Client: The target is the anti-sigma factor antagonist from Bacillota.

Target sequence: MDIRSEKVGDVLVVRVSGELDLATAGEFRHRVDADLDRFGSRDVVIDFSELGFLDSSGLGALLGRYRRVAERGGRVAVSGCAPHVRRVLELSGVMRIIACHPSVREAVAAFGGDTSSASGGGVP

Starting antibody Fv, with each chain numbered sequentially: VH: EVQLVESGGGLVQPGGSLRLSCAASGFTYSSLEIHWVRQAPGKGLEWVAYISDDIDLIYYADSVKGRFTISADTSKNTAYLQMNSLRAEDTAVYYCARDFYVDDDIGWDLDYWGQGTLVTVSS VL: DIQMTQSPSSLSASVGDRVTITCRASQSIGYNLAWYQQKPGKAPKLLIYSVSTRASGVPSRFSGSRSGTDFTLTISSLQPEDFATYYCQQHLFMRLTFGQGTKVEIK

Folding the sequences together gives this model.
């Protein structure tokens, strides 16, 4: 598993590649928590575009990050899920509380505070 | 010390309703994360439902979906299982159990269990 | 649905025996498996989680292992207090499924 973080506007973007499972959940938890503090972000997008595997242990870690961010008044979204990863999120019902977007750009745009978003075209 | 105490079991007719309670104490964390697991007389364990109250996450087994509703009241540190449209096959001892918790993660393993409460569905 | 098939359904053994209980998953579940011990008239107790990690206070004679979709609970030297029914449990995709149980009787 490889984790890379950046700030896009006021949103922390965490890209995860490889597997998010029992063996990697601890590193994921530690890095996301540390980067939220380091970047001073309230909102986070977890980019799964390079994630090849997700199981219930990894999902437990994702939900733990959701809990922590929500407690601080922030929001969590995921992006770029491959079909098999998206299926895990759908079957688990997690998409009811964590939105899944096609891309990081769309996820960050969904967190925008601009209520003047245009019809159809939206803010990118 | 973690403690879970179930109550509300009893005898009910088919098609009837019953509400179970699971009172929790001794949790180090503020989140109420509870599973219901049932065991028919002389049979094995069957998972029924899960709630995480602070993030409003709820799951049901297919066998009870649409008939049972899990809920929580954190002010009373208590989870509930509302059972409607009860059937003979719902007869069981109902346990509540805590989800194993590490650093806010959901573990999906059940580390503390209550004593169980018996539900009998019989005409 | 993921099915968990335990074998044997029951066994009898003497104090000091090595006991092996097997649980087979109907599909790959990785390391998302736990073992529980249930004594008559009592609630289940978590014994092992993540295939091989003993829960707090569990004696070292209990161990777990995995080979593909086959999972094994081993009691290296059976004690009188180990008379119980044992269940495996998977949690892949948030759908918890238990095996049907294995009853261990001590002669």

Consultant: Every structure and binding effect discussed here is a computational prediction, not a measurement.

Client: Do heavy-chain I55W and Y59Q with light-chain H91S bind worse than the starting design?

Consultant: Yes, they are predicted to. W55 adds contact with target I97, but S91 loses a side-chain hydrogen bond to target S56. Heavy-chain E33, S52 and D104 also lose polar contacts with target R67, which may outweigh the extra packing.

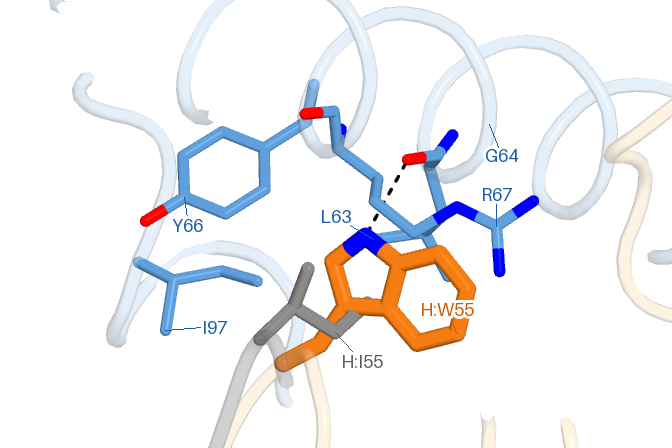
Heavy-chain I55W near target L63, Y66, R67 and I97, with the old side chain gray, the new one orange and target residues blue. In every panel, a dashed line is a polar contact in that particular model; some don't hold up in repeat predictions, and the text doesn't count them.

Client: Can heavy-chain I106F and W108F be regarded as beneficial?

Consultant: No, they are computed to be inconsequential. F106 extends its packing to target G64 and R67, while F108, lacking the indole NH, loses the hydrogen bond to target S56 and only grazes L63. Gain and loss may cancel.

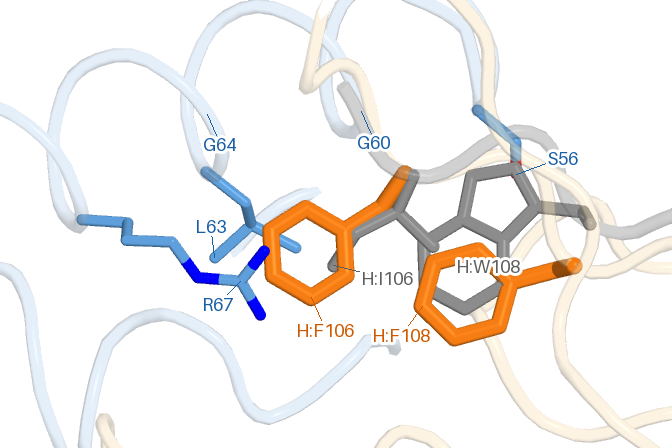
Heavy-chain I106F and W108F with target S56, G60, L63, G64 and R67.

Client: Which label fits heavy-chain I55M with D104G: beneficial, detrimental or neutral?

Consultant: Neutral, by prediction. M55 trades target R67 for I97 while staying against L63 and Y66. G104 keeps the backbone hydrogen bond to target R67 but gives up the salt bridge to R68, which suggests that bridge is dispensable.

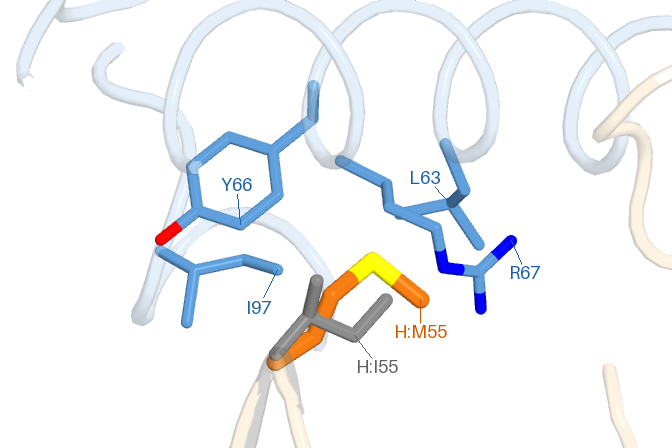
Heavy-chain I55M with target L63, Y66, R67 and I97.

Client: Are heavy-chain L32Y and I106P with light-chain L92F an improvement or a regression?

Consultant: A predicted improvement, and all three carry forward as the current lead. Where light-chain L92 touched only target D55, F92 also reaches F53 and hydrogen-bonds to S56 through its backbone. P106 rests on target G60 but, having no backbone NH, forfeits the hydrogen bond there. Y32 stays clear of the target. The aromatic contact is a plausible contributor, though no mutation is isolated.

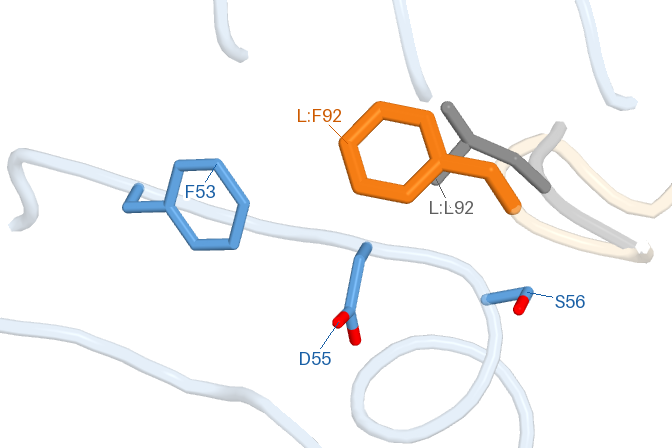
Light-chain L92F with target F53, D55 and S56.

Client: Do heavy-chain I55M and V102I with light-chain M94F reduce binding?

Consultant: Yes, predicted binding drops sharply. Position 55 loses its hold on target Y66, R67 and I97, and heavy-chain S52 loses its hydrogen bond to R67. I102 still just brushes target R29. F94 meets target S56, L59 and S92 as methionine did, so blame is hard to place.

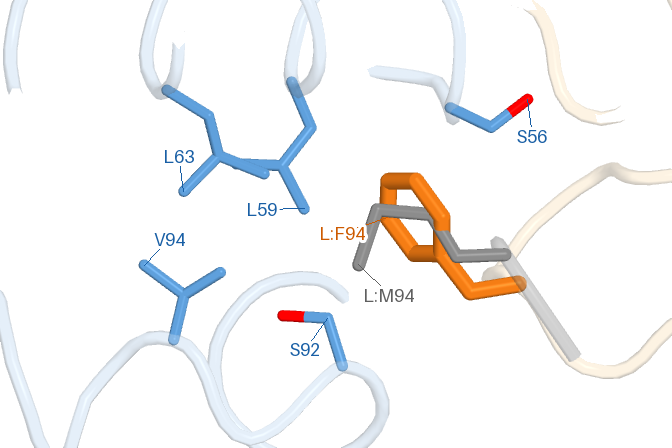
Light-chain M94F with target S56, L59, L63, S92 and V94.

Client: Does heavy-chain D105T with light-chain N32R and F92Y improve recognition?

Consultant: No, modelled recognition is far worse, and no reliable bound arrangement emerges. D105 formed salt bridges with target R29 and R65, which threonine cannot do. Light-chain N32 hydrogen-bonded to target D55 and S57, where a long arginine may not fit. Either could matter, as could the hydroxyl added at 92.

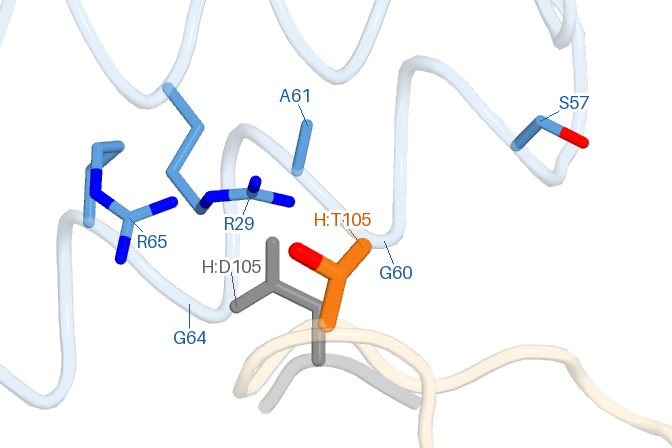
Heavy-chain D105T with target R29, G60, A61 and R65.

Client: Is heavy-chain D53S with light-chain G30R and M94F worse than the current lead?

Consultant: No, they are predicted to be comparable. Position 53 stays off the target. Unlike glycine, R30 forms salt bridges with target E19 and D21 and lies against F53, while F94 loses target S56. A gain at 30 may be masking a cost elsewhere.

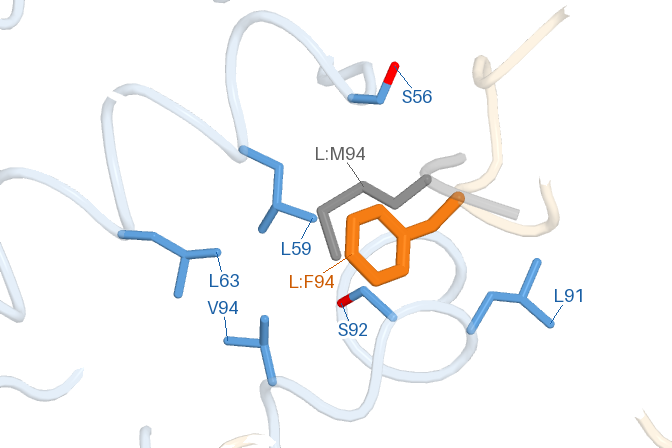
Light-chain M94F with target S56, L59 and S92.

Client: Are heavy-chain L57K and P106K beneficial?

Consultant: No, they are predicted to be severely detrimental, and the complex cannot be placed with confidence. L57 sat against target L63 and I97, and P106 against G60. Lysines probably suit neither these nonpolar spots nor the arginine-rich surface nearby.

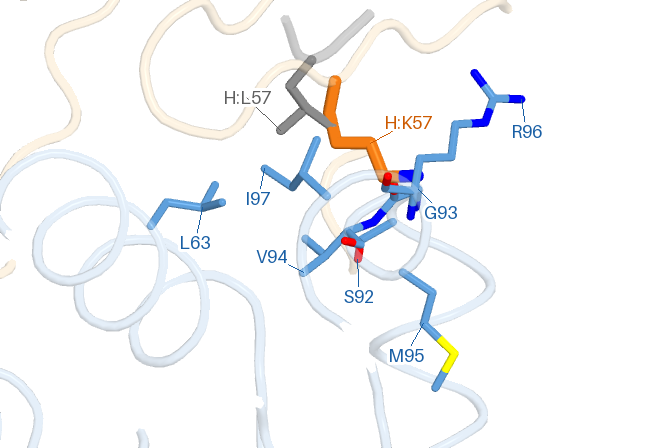
Heavy-chain L57K, laid onto the earlier design's pose, with target L63, V94, R96 and I97.

Client: How would you label heavy-chain D56F and Y59R with light-chain F93S?

Consultant: Neutral in the predictions. F56 skims target I97 as aspartate did. R59 loses the hydrogen bond to target L91 and comes near the like-charged R96, while S93 loses target V88. Light-chain F92 picks up V88 and light-chain R95 reaches L91, perhaps compensating.

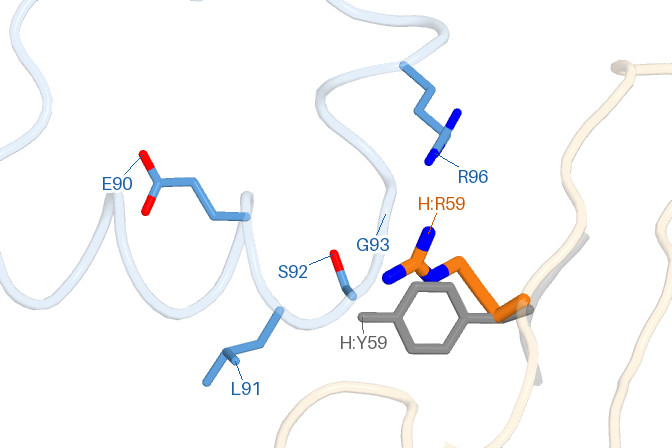
Heavy-chain Y59R with target L91, S92, G93 and R96.

Client: Is heavy-chain I55M with light-chain M94F alone an improvement or a regression?

Consultant: A large predicted regression, so the earlier drop does not require V102I. M55 swaps target I97 for L63, F94 trades target S56 for L63 and V94, and heavy-chain S52 again loses R67. Contacts explain little here. Since I55M was tolerated alongside D104G, I suspect the rigid ring at 94, or the pairing.

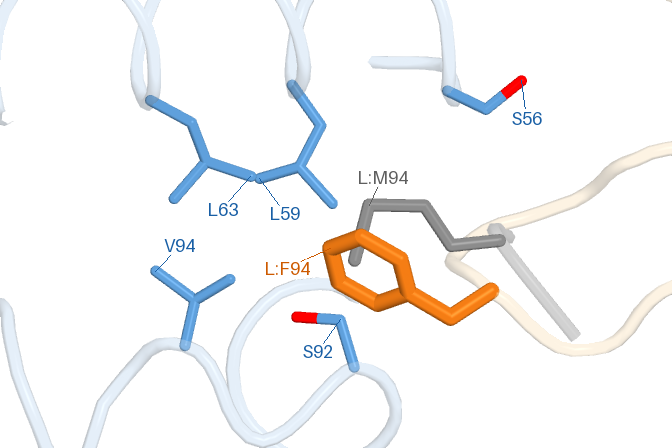
Light-chain M94F with target S56, L59, L63, S92 and V94.

Client: Do heavy-chain I55M and V102I with light-chain G30R reduce binding?

Consultant: No, they increase predicted binding, and this becomes the current lead. M55 adds target L63 to Y66, R67 and I97, while I102 remains marginal. R30 again pairs with target E19 and D21. The same heavy-chain mutations fared much worse with M94F in place of G30R, which suggests that arginine at 30, methionine at 94, or both are valuable.

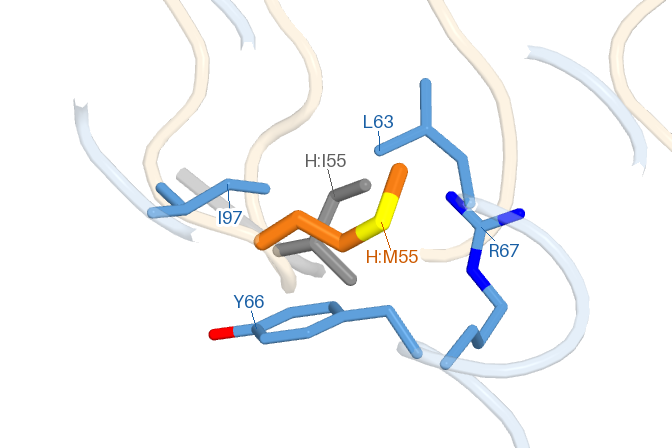
Heavy-chain I55M with target L63, Y66, R67 and I97.

Client: Do heavy-chain M55Q, I58E and P106H improve recognition?

Consultant: No, computed recognition worsens greatly. Q55 leaves the target patch that methionine covered, and E58 loses a backbone hydrogen bond to target R96. H106 gains one to target G60, but light-chain M94 slips off target L63 and V94. Losing nonpolar packing is a likely cause.

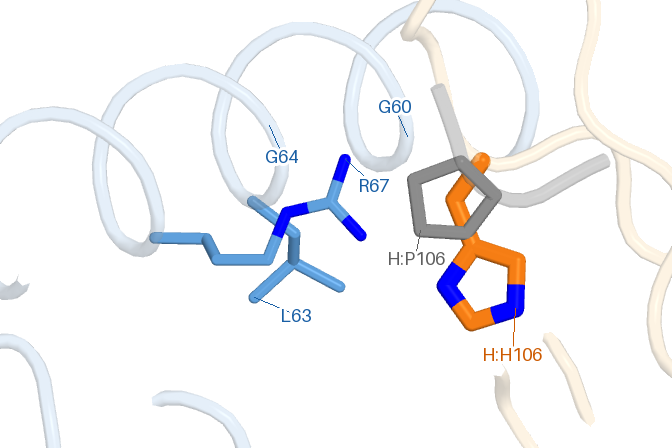
Heavy-chain P106H with target G60, L63, G64 and R67.

Client: Are light-chain Y31S, F92L and M94I worse than the current lead?

Consultant: No, predicted binding is comparable. Position 31 hardly meets target L22 either way. L92 loses target F53 and D55 but keeps its backbone hydrogen bonding to S56, and I94 retains only target S56 and S92. The contacts don't explain this tolerance, but it cautions against crediting F92 alone for the earlier gain.

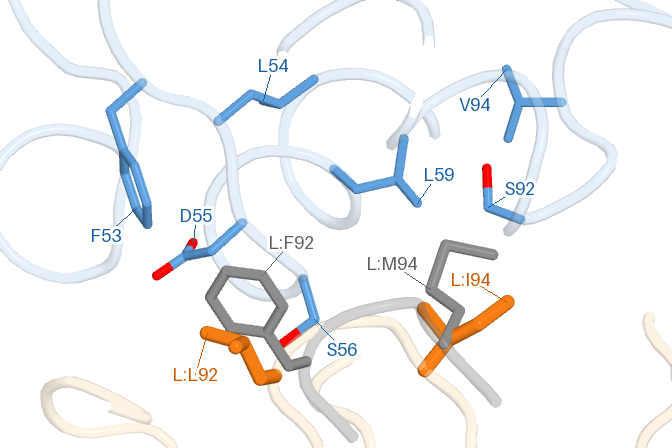
Light-chain M94I and F92L with target F53, D55, S56, L59 and S92.

Client: Can heavy-chain S31L, Y59F and P106D be regarded as beneficial?

Consultant: No, they are strongly detrimental in the model. L31 loses a faint contact with target R67, and F59 still lies on target G93. D106 leaves target G60 and only grazes L22 and S57. A charge may be unwelcome at 106, as with lysine, though neither was tried alone.

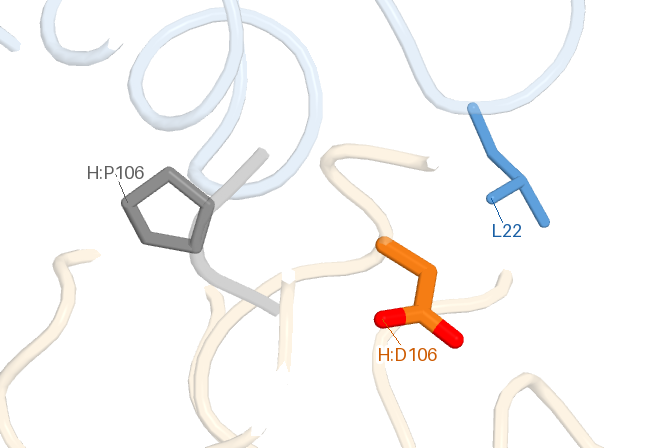
Heavy-chain P106D near target L22, with the old binder laid onto the new pose.

Client: Which label suits heavy-chain E33F with D104G?

Consultant: Beneficial, as predicted, and both join the current lead. F33 exchanges a salt bridge to target R67 for packing on L63. Position 104, already only brushing target R29, now makes no steady contact. D104G brought no gain alongside I55M earlier, so covering L63 may be the advantage, though glycine could also help the loop settle.

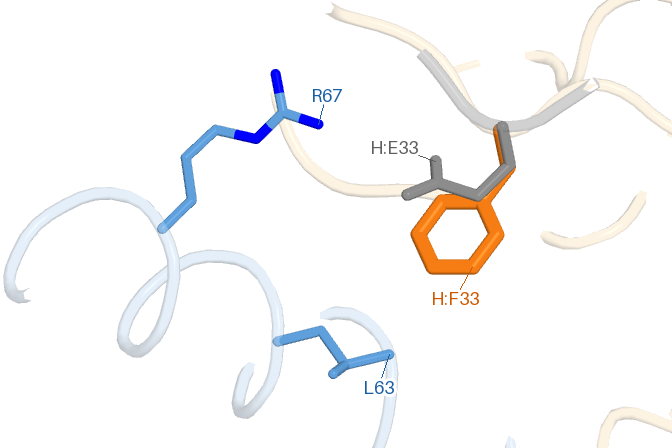
Heavy-chain E33F with target L63 and R67.

Client: Are heavy-chain S31R and Y59Q with light-chain R30K an improvement or a regression?

Consultant: Neither; they are predicted to perform on par. R31 keeps the backbone hydrogen bond to target R67 and adds packing, but brings like charges together. Q59 still hydrogen-bonds to target L91. K30 preserves the salt bridges to target E19 and D21, suggesting that either positive side chain serves.

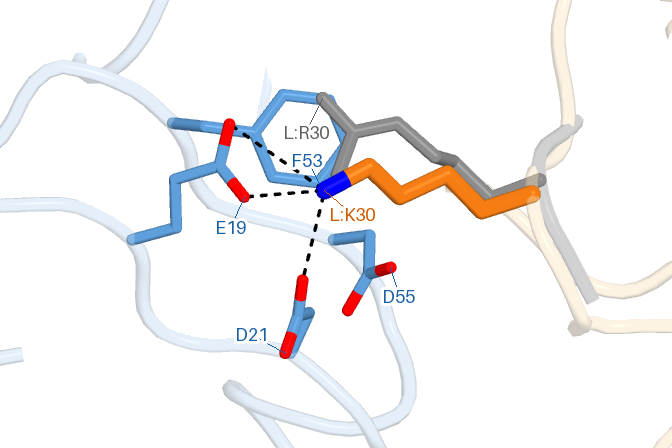
Light-chain R30K with target E19, D21 and F53.

Client: Which design comes out best overall?

Consultant: The one carrying heavy-chain L32Y, E33F, I55M, V102I, D104G and I106P with light-chain G30R and L92F. It is predicted to bind far better than the start, with a confidently modelled interface.

Final sequence: VH: EVQLVESGGGLVQPGGSLRLSCAASGFTYSSYFIHWVRQAPGKGLEWVAYISDDMDLIYYADSVKGRFTISADTSKNTAYLQMNSLRAEDTAVYYCARDFYIDGDPGWDLDYWGQGTLVTVSS VL: DIQMTQSPSSLSASVGDRVTITCRASQSIRYNLAWYQQKPGKAPKLLIYSVSTRASGVPSRFSGSRSGTDFTLTISSLQPEDFATYYCQQHFFMRLTFGQGTKVEIK

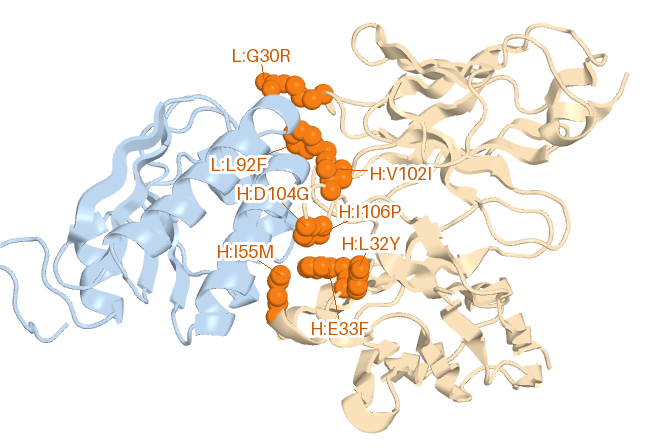
The final complex, with the target pale blue, the binder pale orange and side chains that differ from the start as orange spheres.

Client: What does this target want from a binder?

Consultant: The predictions favor nonpolar cover over target L63, Y66 and I97, supplied by heavy-chain F33, M55 and L57, with heavy-chain P106 on target G60 and a flexible light-chain M94 against target L59 and V94. Around that core they favor complementary charges: heavy-chain D54 facing target R67, heavy-chain D103 facing R29, heavy-chain D105 facing R29 and R65, and arginine or lysine at light-chain 30 facing E19 and D21. Target D55, S56 and S57 take hydrogen bonds from light-chain N32, H91, the backbone of light-chain 92 and heavy-chain W108.

The predictions disfavor polar or charged replacements at heavy-chain 55, 57 and 106, losing heavy-chain D105, arginine at light-chain 32, and light-chain F94 paired with heavy-chain M55. Most of these come from grouped mutations, so the individual warnings remain inferences.